Designing a minibinder against a Flavobacterium alpha-amylase domain protein

The binder covers a surface of an alpha-amylase domain-containing protein from Flavobacterium sp. where a short beta strand lies among loops and helices rich in aromatic side chains. All structures and effects on binding described here come from computation, not measurement.

Target sequence: SVFDFACYYKMNDAFDGNNLALLNDDMMWKRNPYKAVTFVTNHDTDEIYTKNLAYAYILTHEGYPTIFYRDYEEWLDKTKMNNLIWIHNQKATGTTSILYADNDEYVARRNGYNGNPGLVVYINNSTTWQERWVPTNWTNAQIKDFTGNSSWIPTTQGDKWVKIQCPPKGYTIWSINM

Starting binder, 70 residues: QNLSFRKFPKLFIQLMKDAYGNPKWFEALMKLQEEMNEKMEKAKTIEEQTKVLEETIEKMEKVEEEFKSQ

Predicted complex (target, then binder):
């Protein structure tokens, strides 16, 4: 395994520079997810200022995400970090489809595998609540935000589209409401 | 599709850089991380997962104290 510095630098530019379209760019986890170790903090690099968005990204995307233990120990919102780790372990499976990306917003889908429905992650680097229709793999299915950051419990349409929302400077992660 | 990414990927806590040059310290941390990964795959609730993670971090801190005091 090798550290995915391309992913680190892209996240740094995207989140701290407010250009989430950069997350469409090529990275090691996109080339070889079996060898890519993703990270937010490393002893040898400067810190990404928007760590909450960066951890939401690596814990929902492919590769082997790494949590720096001091980030976990010093995290003021530890309940949210524990929940991201749980979502990673339970729902972050299957290939990745990027559904939308611009300066402020990024939406991706983990397509699921072997009975696991996967997830849709929505990251919002703007200062306002955002909402967006997105395509899912789920037909006429009720979904919810497993982060708890949104109270919406919408139902996907027959064509699999659904409207989801995301708080300012935050994230939501949607999957089948089971 | 690649089967290893169709399963839950393993999560691990990044090892301390200082342990890289100390084989016994590095080995101790890797053993704790392997134990954590095995327990995390078996966790059925977020409470079980959180307990595993917090216990592993506590053990890593104790190992760090032991080797840094040498």
């Amino acid at each position: 395994s090798v550290f995915d510095f391309a992913c680190y630098y892209k996240m740094n530019d995207a989140f701290d520079g407010n250009n989430l379209a950069l997350l469409n760019d090529d990275m090691m986890w996109k080339r070889n997810p079996y060898k890519a170790v993703t990270f937010v903090t490393n002893h040898d690099t400067d810190e990404i200022y928007t760590k909450n968005l960066a951890y939401a990204y690596i814990l929902t995307h492919e590769g082997y995400p790494t949590i720096f233990y001091r980030d976990y120990e010093e995290w003021l919102d530890k309940t949210k970090m524990n929940n991201l780790i749980w979502i990673h372990n339970q729902k972050a499976t299957g290939t990745t489809s990027i559904l939308y990306a611009d300066n402020d917003e990024y939406v991706a889908r983990r397509n699921g595998y072997n009975g696991n429905p996967g997830l849709v992650v929505y990251i919002n680097n703007s200062t306002t609540w955002q909402e967006r229709w997105v395509p899912t793999n789920w037909t006429n299915a009720q979904i919810k935000d497993f982060t708890g950051n949104s109270s919406w419990i919408p139902t996907t349409q027959g064509d699999k589209w659904v409207k989801i929302q995301c708080p300012p400077k935050g994230y939501t992660i949607w999957s089948i409401n089971m | 599709q690649n089967l290893s990414f169709r399963k839950f990927p393993k999560l691990f806590i990044q090892l301390m850089k200082d342990a890289y040059g100390n084989p016994k310290w590095f080995e101790a941390l890797m053993k704790l991380q392997e134990e954590m990964n095995e327990k995390m795959e078996k966790a059925k609730t977020i409470e079980e997962q959180t307990k595993v993670l917090e216990e592993t971090i506590e053990k890593m801190e104790k190992v760090e104290e032991e080797f840094k005091s040498q």

At the start, binder Phe12 and Gln14 pair through their backbones with Ile67 in the target's strand. The binder's N-terminal loop reaches target Tyr34, His88 and Tyr113, while its third helix lies against target Tyr69, Tyr72 and the helix bearing Trp86.

The first trial puts histidine in place of binder Phe12, aspartate in place of Met40 and asparagine in place of Gln49. The variant underperforms in silico and cannot be placed reliably on the target. Phe12 had rested against target Val37 and Thr66, Gln49 had hydrogen-bonded to target Asn82, Trp86 and Asn89, and Met40 was peripheral. A more polar ring and a shorter amide could each be costly, but their effects cannot be separated.

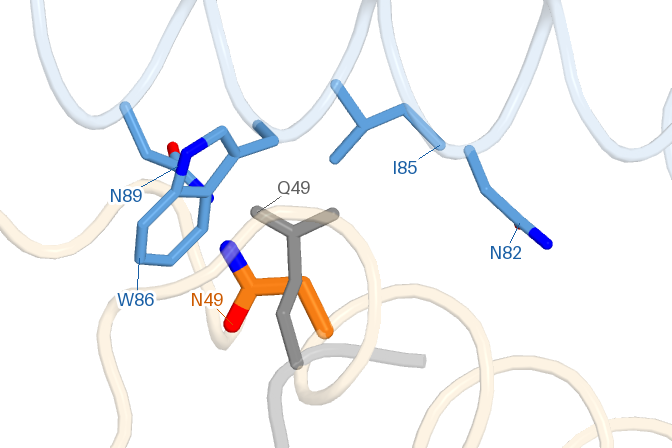
Asparagine in place of Gln49, overlaid on the earlier pose near target Asn82, Ile85, Trp86 and Asn89, with the old side chain gray, the new one orange and target residues blue. The close-ups each come from a single predicted structure, whose polar contacts are dashed; only those that persist from model to model count as bonds in the text.

The second trial puts aspartate in place of binder Ser4, methionine in place of Gln14 and valine in place of Ala43. The modelled interface improves, and all three edits are kept. Met14 retains the contact with target Phe68, adds Phe3 and Thr66, and extends the backbone pairing to Tyr69. A flexible nonpolar chain plausibly suits this aromatic patch, though its share of the gain is unknown. Asp4 and Val43 only graze the target, while binder Arg6 gains a salt bridge to target Glu62 and a backbone bond to Gly94.

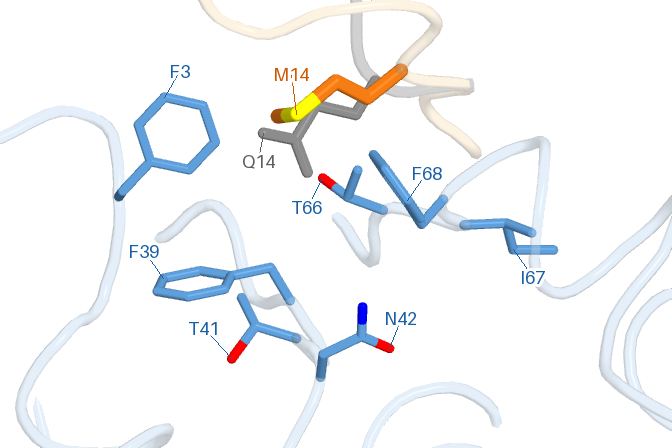
Methionine in place of Gln14, with target Phe3, Thr66, Ile67 and Phe68.

Arginine in place of binder Lys10, the third trial, is predicted to strengthen binding and is carried forward. Like lysine, it lies against target Tyr64 and hydrogen-bonds to His88 through a backbone group, so its own contacts do not explain the gain. Farther away, binder Val43 and Lys44 gain hydrogen bonds to target Gln90 and Trp86, while binder Gln49 loses its bond to target Asn89.

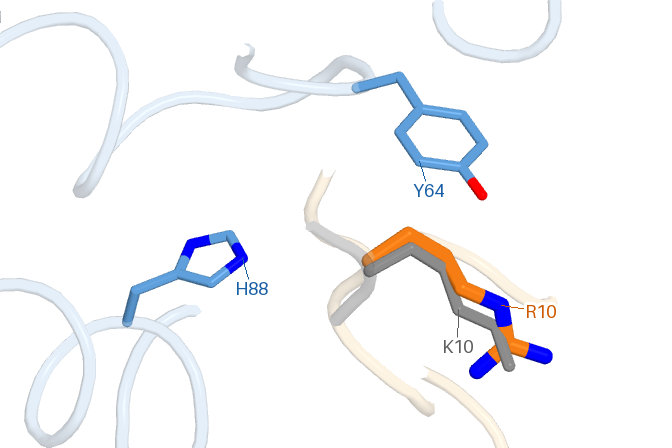
Arginine in place of Lys10, with target Tyr64 and His88.

With threonine in place of binder Phe12 in the fourth trial, the modelled interaction gets much weaker. Threonine preserves the backbone pairing with target Pro65 and Ile67 and still meets Thr66, but no longer reaches Tyr64. The new bonds from binder Val43 and Lys44 also disappear. Because this edit stands alone, it suggests that strand pairing needs the support of a large side chain here.

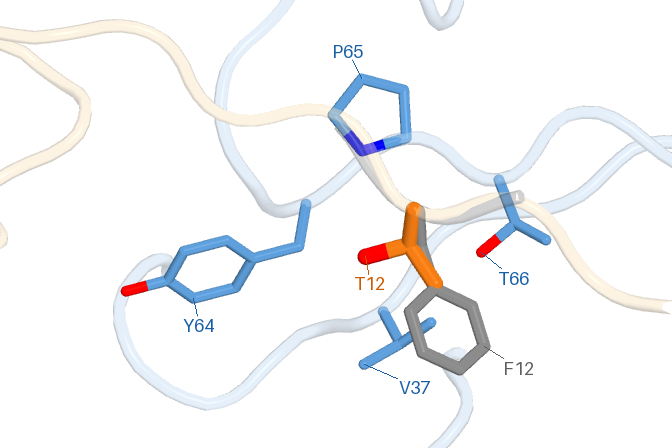
Threonine in place of Phe12, with target Val37, Tyr64, Pro65 and Thr66.

The fifth trial, histidine in place of binder Phe5 and threonine in place of Pro9, is predicted to destabilize the complex greatly. Phe5 had nestled against target Pro33, Tyr34 and Tyr64, and Pro9 against His88, Asn89 and Thr93. Their replacements only skim the surface, the pose shifts, and binder Arg6 leaves target Gly94. The loop may depend on nonpolar contact, on proline's rigidity, or on both.

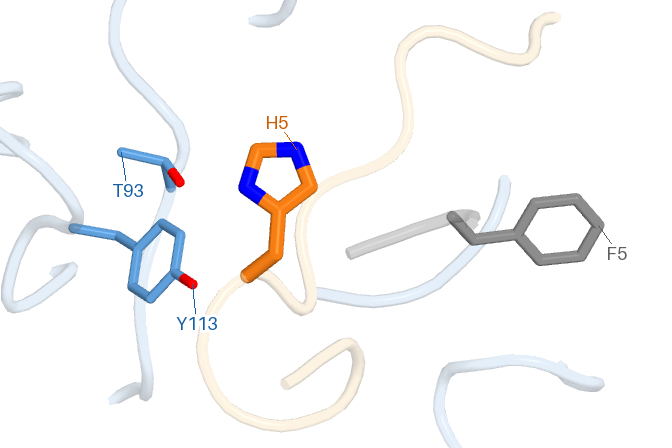
Histidine in place of Phe5, with the old binder overlaid on the new pose near target Thr93 and Tyr113.

The sixth trial puts isoleucine in place of binder Leu11 and methionine in place of Leu15. It outperforms the best design so far in silico, and both edits stay. Binder position 11 trades target Ile67 for His88, position 15 remains against target Tyr69, and binder Glu61 joins it there. Both positions stay nonpolar, so the benefit may lie in shape, although the loop also sheds a few contacts.

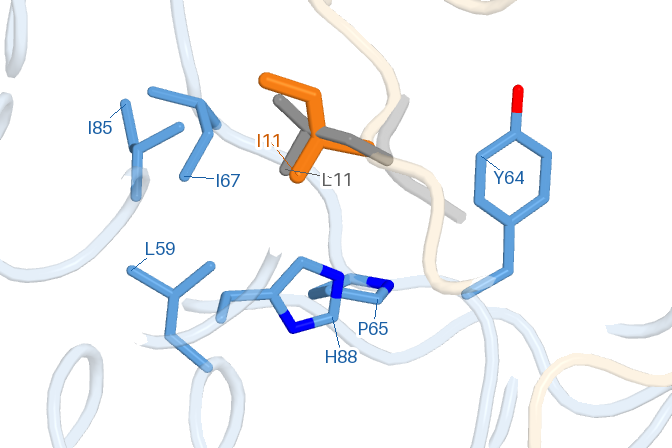
Isoleucine in place of Leu11, with target Ile67, Ile85 and His88.

In the seventh trial, phenylalanine in place of binder Pro9, valine in place of Phe12 and aspartate in place of Ile57 make the modelled interface deteriorate sharply. No dependable binding arrangement emerges. Ile57 had contacted target Tyr69, Tyr72 and Glu73, where aspartate would put a negative charge beside another. Losing the proline or the ring at binder position 12 could matter as much.

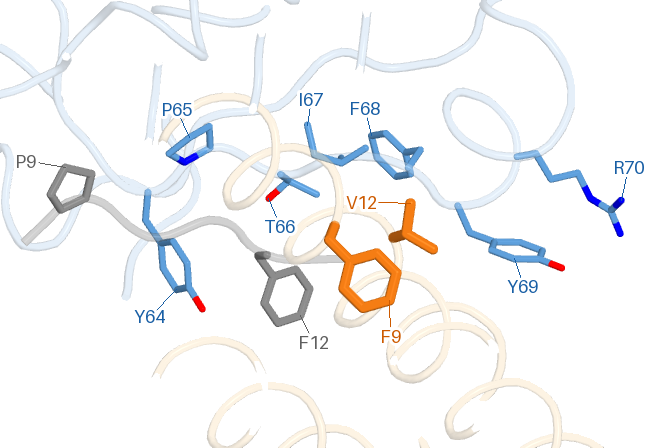
Valine in place of Phe12 and phenylalanine in place of Pro9, overlaid on the earlier pose near target Tyr64 through Arg70.

The eighth trial puts isoleucine in place of binder Phe5, valine in place of Phe12 and isoleucine in place of Gln49. Together they are predicted to weaken binding greatly. Ile5 keeps the same target neighbors, Tyr34, Gly63 and Tyr64, but Val12, like threonine before it, misses Tyr64. Ile49 still lies against target Ile85 and Trp86, yet has no amide to bond to the backbone of Asn82 and Trp86. Either loss could contribute.

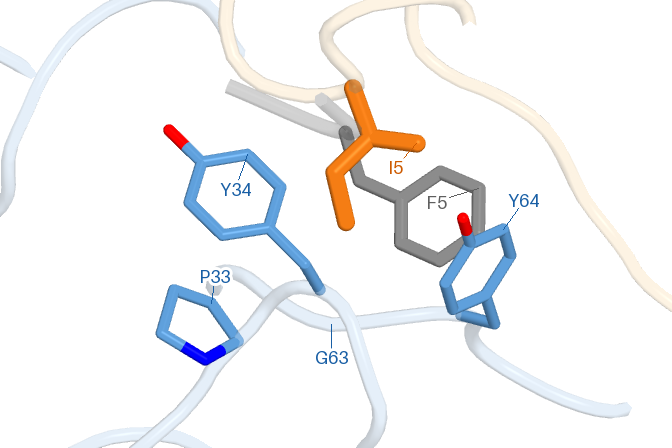
Isoleucine in place of Phe5, with target Pro33, Tyr34, Gly63 and Tyr64.

Tyrosine in place of binder Thr45, the ninth trial, underperforms by a wide margin in silico and leaves the binder's position uncertain. Threonine only brushed target Trp86, so lost contacts explain little. It sits just before the third helix, where threonine often caps the first turn, and tyrosine may remove that support or crowd the loop.

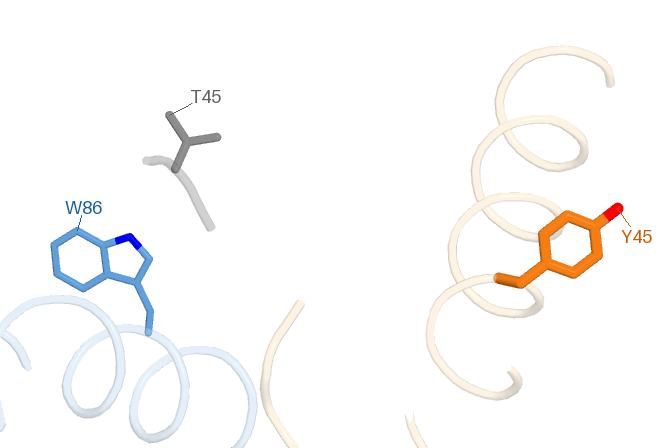
Tyrosine in place of Thr45, overlaid on the earlier pose beside target Trp86.

The tenth trial puts tyrosine in place of binder Ile13 and alanine in place of Val43, and the modelled interaction gets far weaker. Ile13 had only light contact with target Ile67. Tyr13 takes over the role of binder Phe12, lying against target Tyr64 and Thr66 and pairing with Pro65 and Ile67, which suggests that the strand slips by one residue. Binder Pro9 and Arg10 lose target His88, and Ala43 lacks the bond to target Gln90.

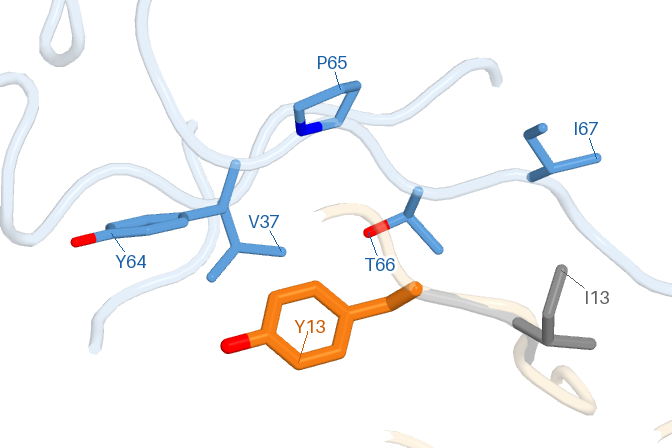
Tyrosine in place of Ile13, with target Val37, Tyr64, Pro65, Thr66 and Ile67.

In the eleventh trial, glutamate in place of binder Gln33, asparagine in place of Leu53 and alanine in place of Ile57 are predicted to destabilize the complex severely. The model finds no trustworthy placement. Gln33 was marginal, but Leu53 had covered target Tyr72 and Ile85, and Ile57 target Tyr69, Tyr72 and Glu73. Stripping nonpolar bulk from this helix face is a likely cause.

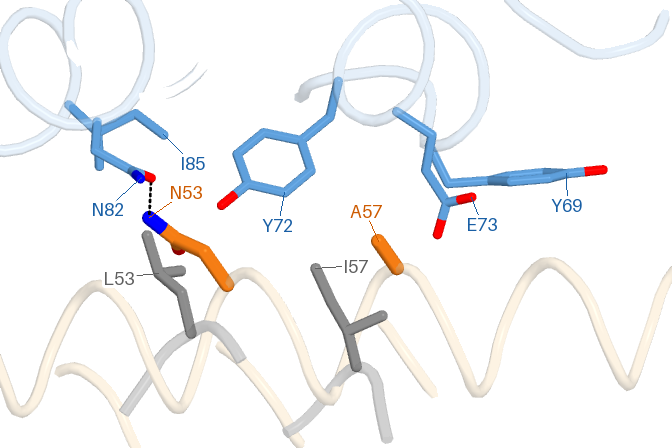
Alanine in place of Ile57 and asparagine in place of Leu53, with target Tyr69, Tyr72, Glu73, Asn82 and Ile85.

The twelfth trial puts glycine in place of binder Pro9, methionine in place of Phe12 and isoleucine in place of Val43. The modelled interface deteriorates markedly. Met12 and Ile43 preserve their predecessors' contacts, but Gly9 makes only glancing contact with target His88, and binder Phe5 and Arg6 lose target Tyr64 and Glu62, respectively. A loop loosened by glycine would fit, although methionine may also be a poor substitute for a ring.

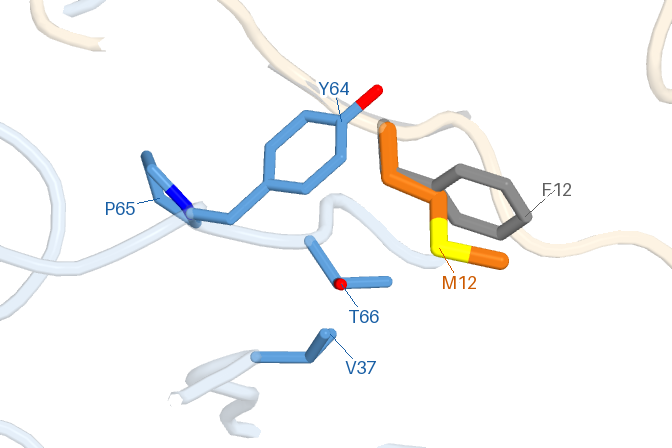
Methionine in place of Phe12, with target Val37, Tyr64, Pro65 and Thr66.

With tyrosine in place of binder Arg10 and phenylalanine in place of Met15, the thirteenth trial is predicted to weaken binding. The new rings keep target Tyr64 and Tyr69, respectively, but the hydrogen bond to His88 is lost. Binder Phe5 moves from target Tyr34 and Tyr64 to Gly94 and Tyr113, so the extra aromatic surface seems to come at the price of a rearranged loop.

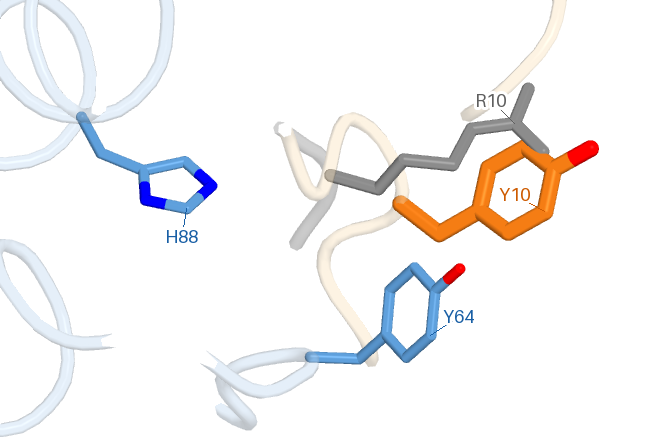
Tyrosine in place of Arg10, with target Tyr64 and His88.

The fourteenth trial puts proline in place of binder Lys17 and leucine in place of Ile57. The modelled interaction gets stronger, and both edits are retained. Leu57 holds target Tyr69 and Tyr72 without touching Glu73, and binder Gln49 regains its bond to target Asn89. Position 17 makes no lasting target contact before or after. Proline might stiffen the beginning of the first helix, and leucine generally favors helices, but the contacts do not settle the cause.

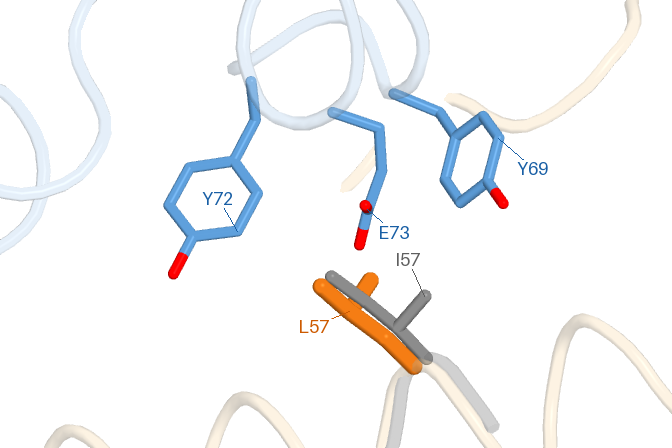
Leucine in place of Ile57, with target Tyr69, Tyr72 and Glu73.

In the fifteenth trial, lysine in place of binder Arg6, isoleucine in place of Phe12 and leucine in place of Met14 greatly underperform the best design so far in silico. Lys6 abandons target Glu62, Gly94 and Thr95, Ile12 loses Tyr64, and Leu14 loses Phe3. The strand pairing survives, again suggesting that it is insufficient without side chains of the proper reach.

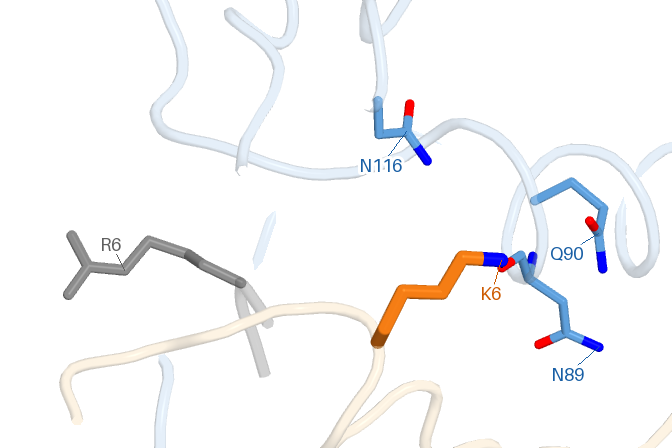
Lysine in place of Arg6, with the old binder overlaid on the new pose near target Asn89, Gln90 and Asn116.

The sixteenth trial, glutamate in place of both binder Phe12 and Met14, is predicted to weaken binding drastically, and no credible complex is found. The original side chains had covered target Tyr64, Thr66, Phe3 and Phe68. Burying two carboxylates on that largely nonpolar surface would probably be expensive.

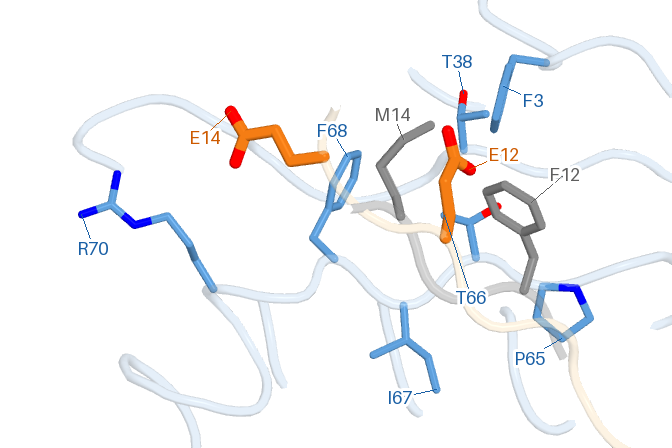
Glutamate in place of Phe12 and Met14, overlaid on the earlier pose near target Phe3, Thr66, Ile67 and Phe68.

The overall best design comes from the fourteenth trial. It carries Asp4, Arg10, Ile11, Met14, Met15, Pro17, Val43 and Leu57, far outperforms the starting binder in silico, and has a confidently predicted interface.

Final binder: QNLDFRKFPRIFIMMMPDAYGNPKWFEALMKLQEEMNEKMEKVKTIEEQTKVLEETLEKMEKVEEEFKSQ

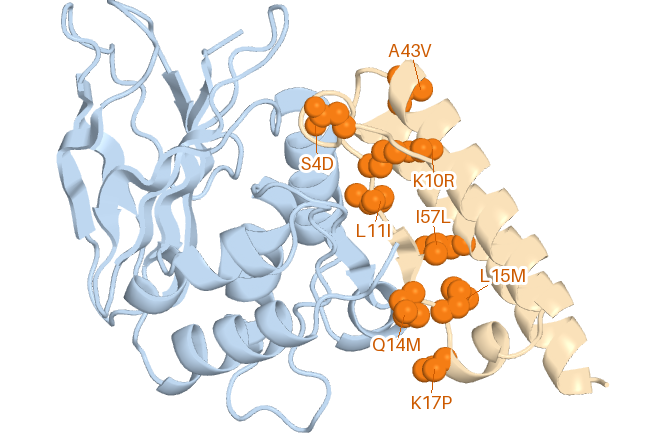
The whole final complex, with the target pale blue, the binder pale orange and the side chains that differ from the start as orange spheres.

Against this target, the predictions favor a binder strand paired with target Pro65, Ile67 and Tyr69, presenting Phe12 to target Tyr64 and Thr66, and Met14 to target Phe3 and Phe68. In the preceding loop they favor Phe5 and Arg10 by target Tyr64, Arg6 by target Glu62 and Gly94, and Pro9 and Ile11 by target His88. The third helix is best served by an amide, Gln49, bonding to target Asn82, Trp86 and Asn89, and by aliphatic side chains, Leu53 and Leu57, against the target's Tyr69 and Tyr72 patch.

The predictions disfavor smaller or charged residues at binder position 12, small or polar ones at 53 and 57, replacement of Pro9, and tyrosine at 13 or 45. Only the preferences at positions 10, 12 and 45 rest on single edits, and the others are inferred from contacts and from edits made in combination.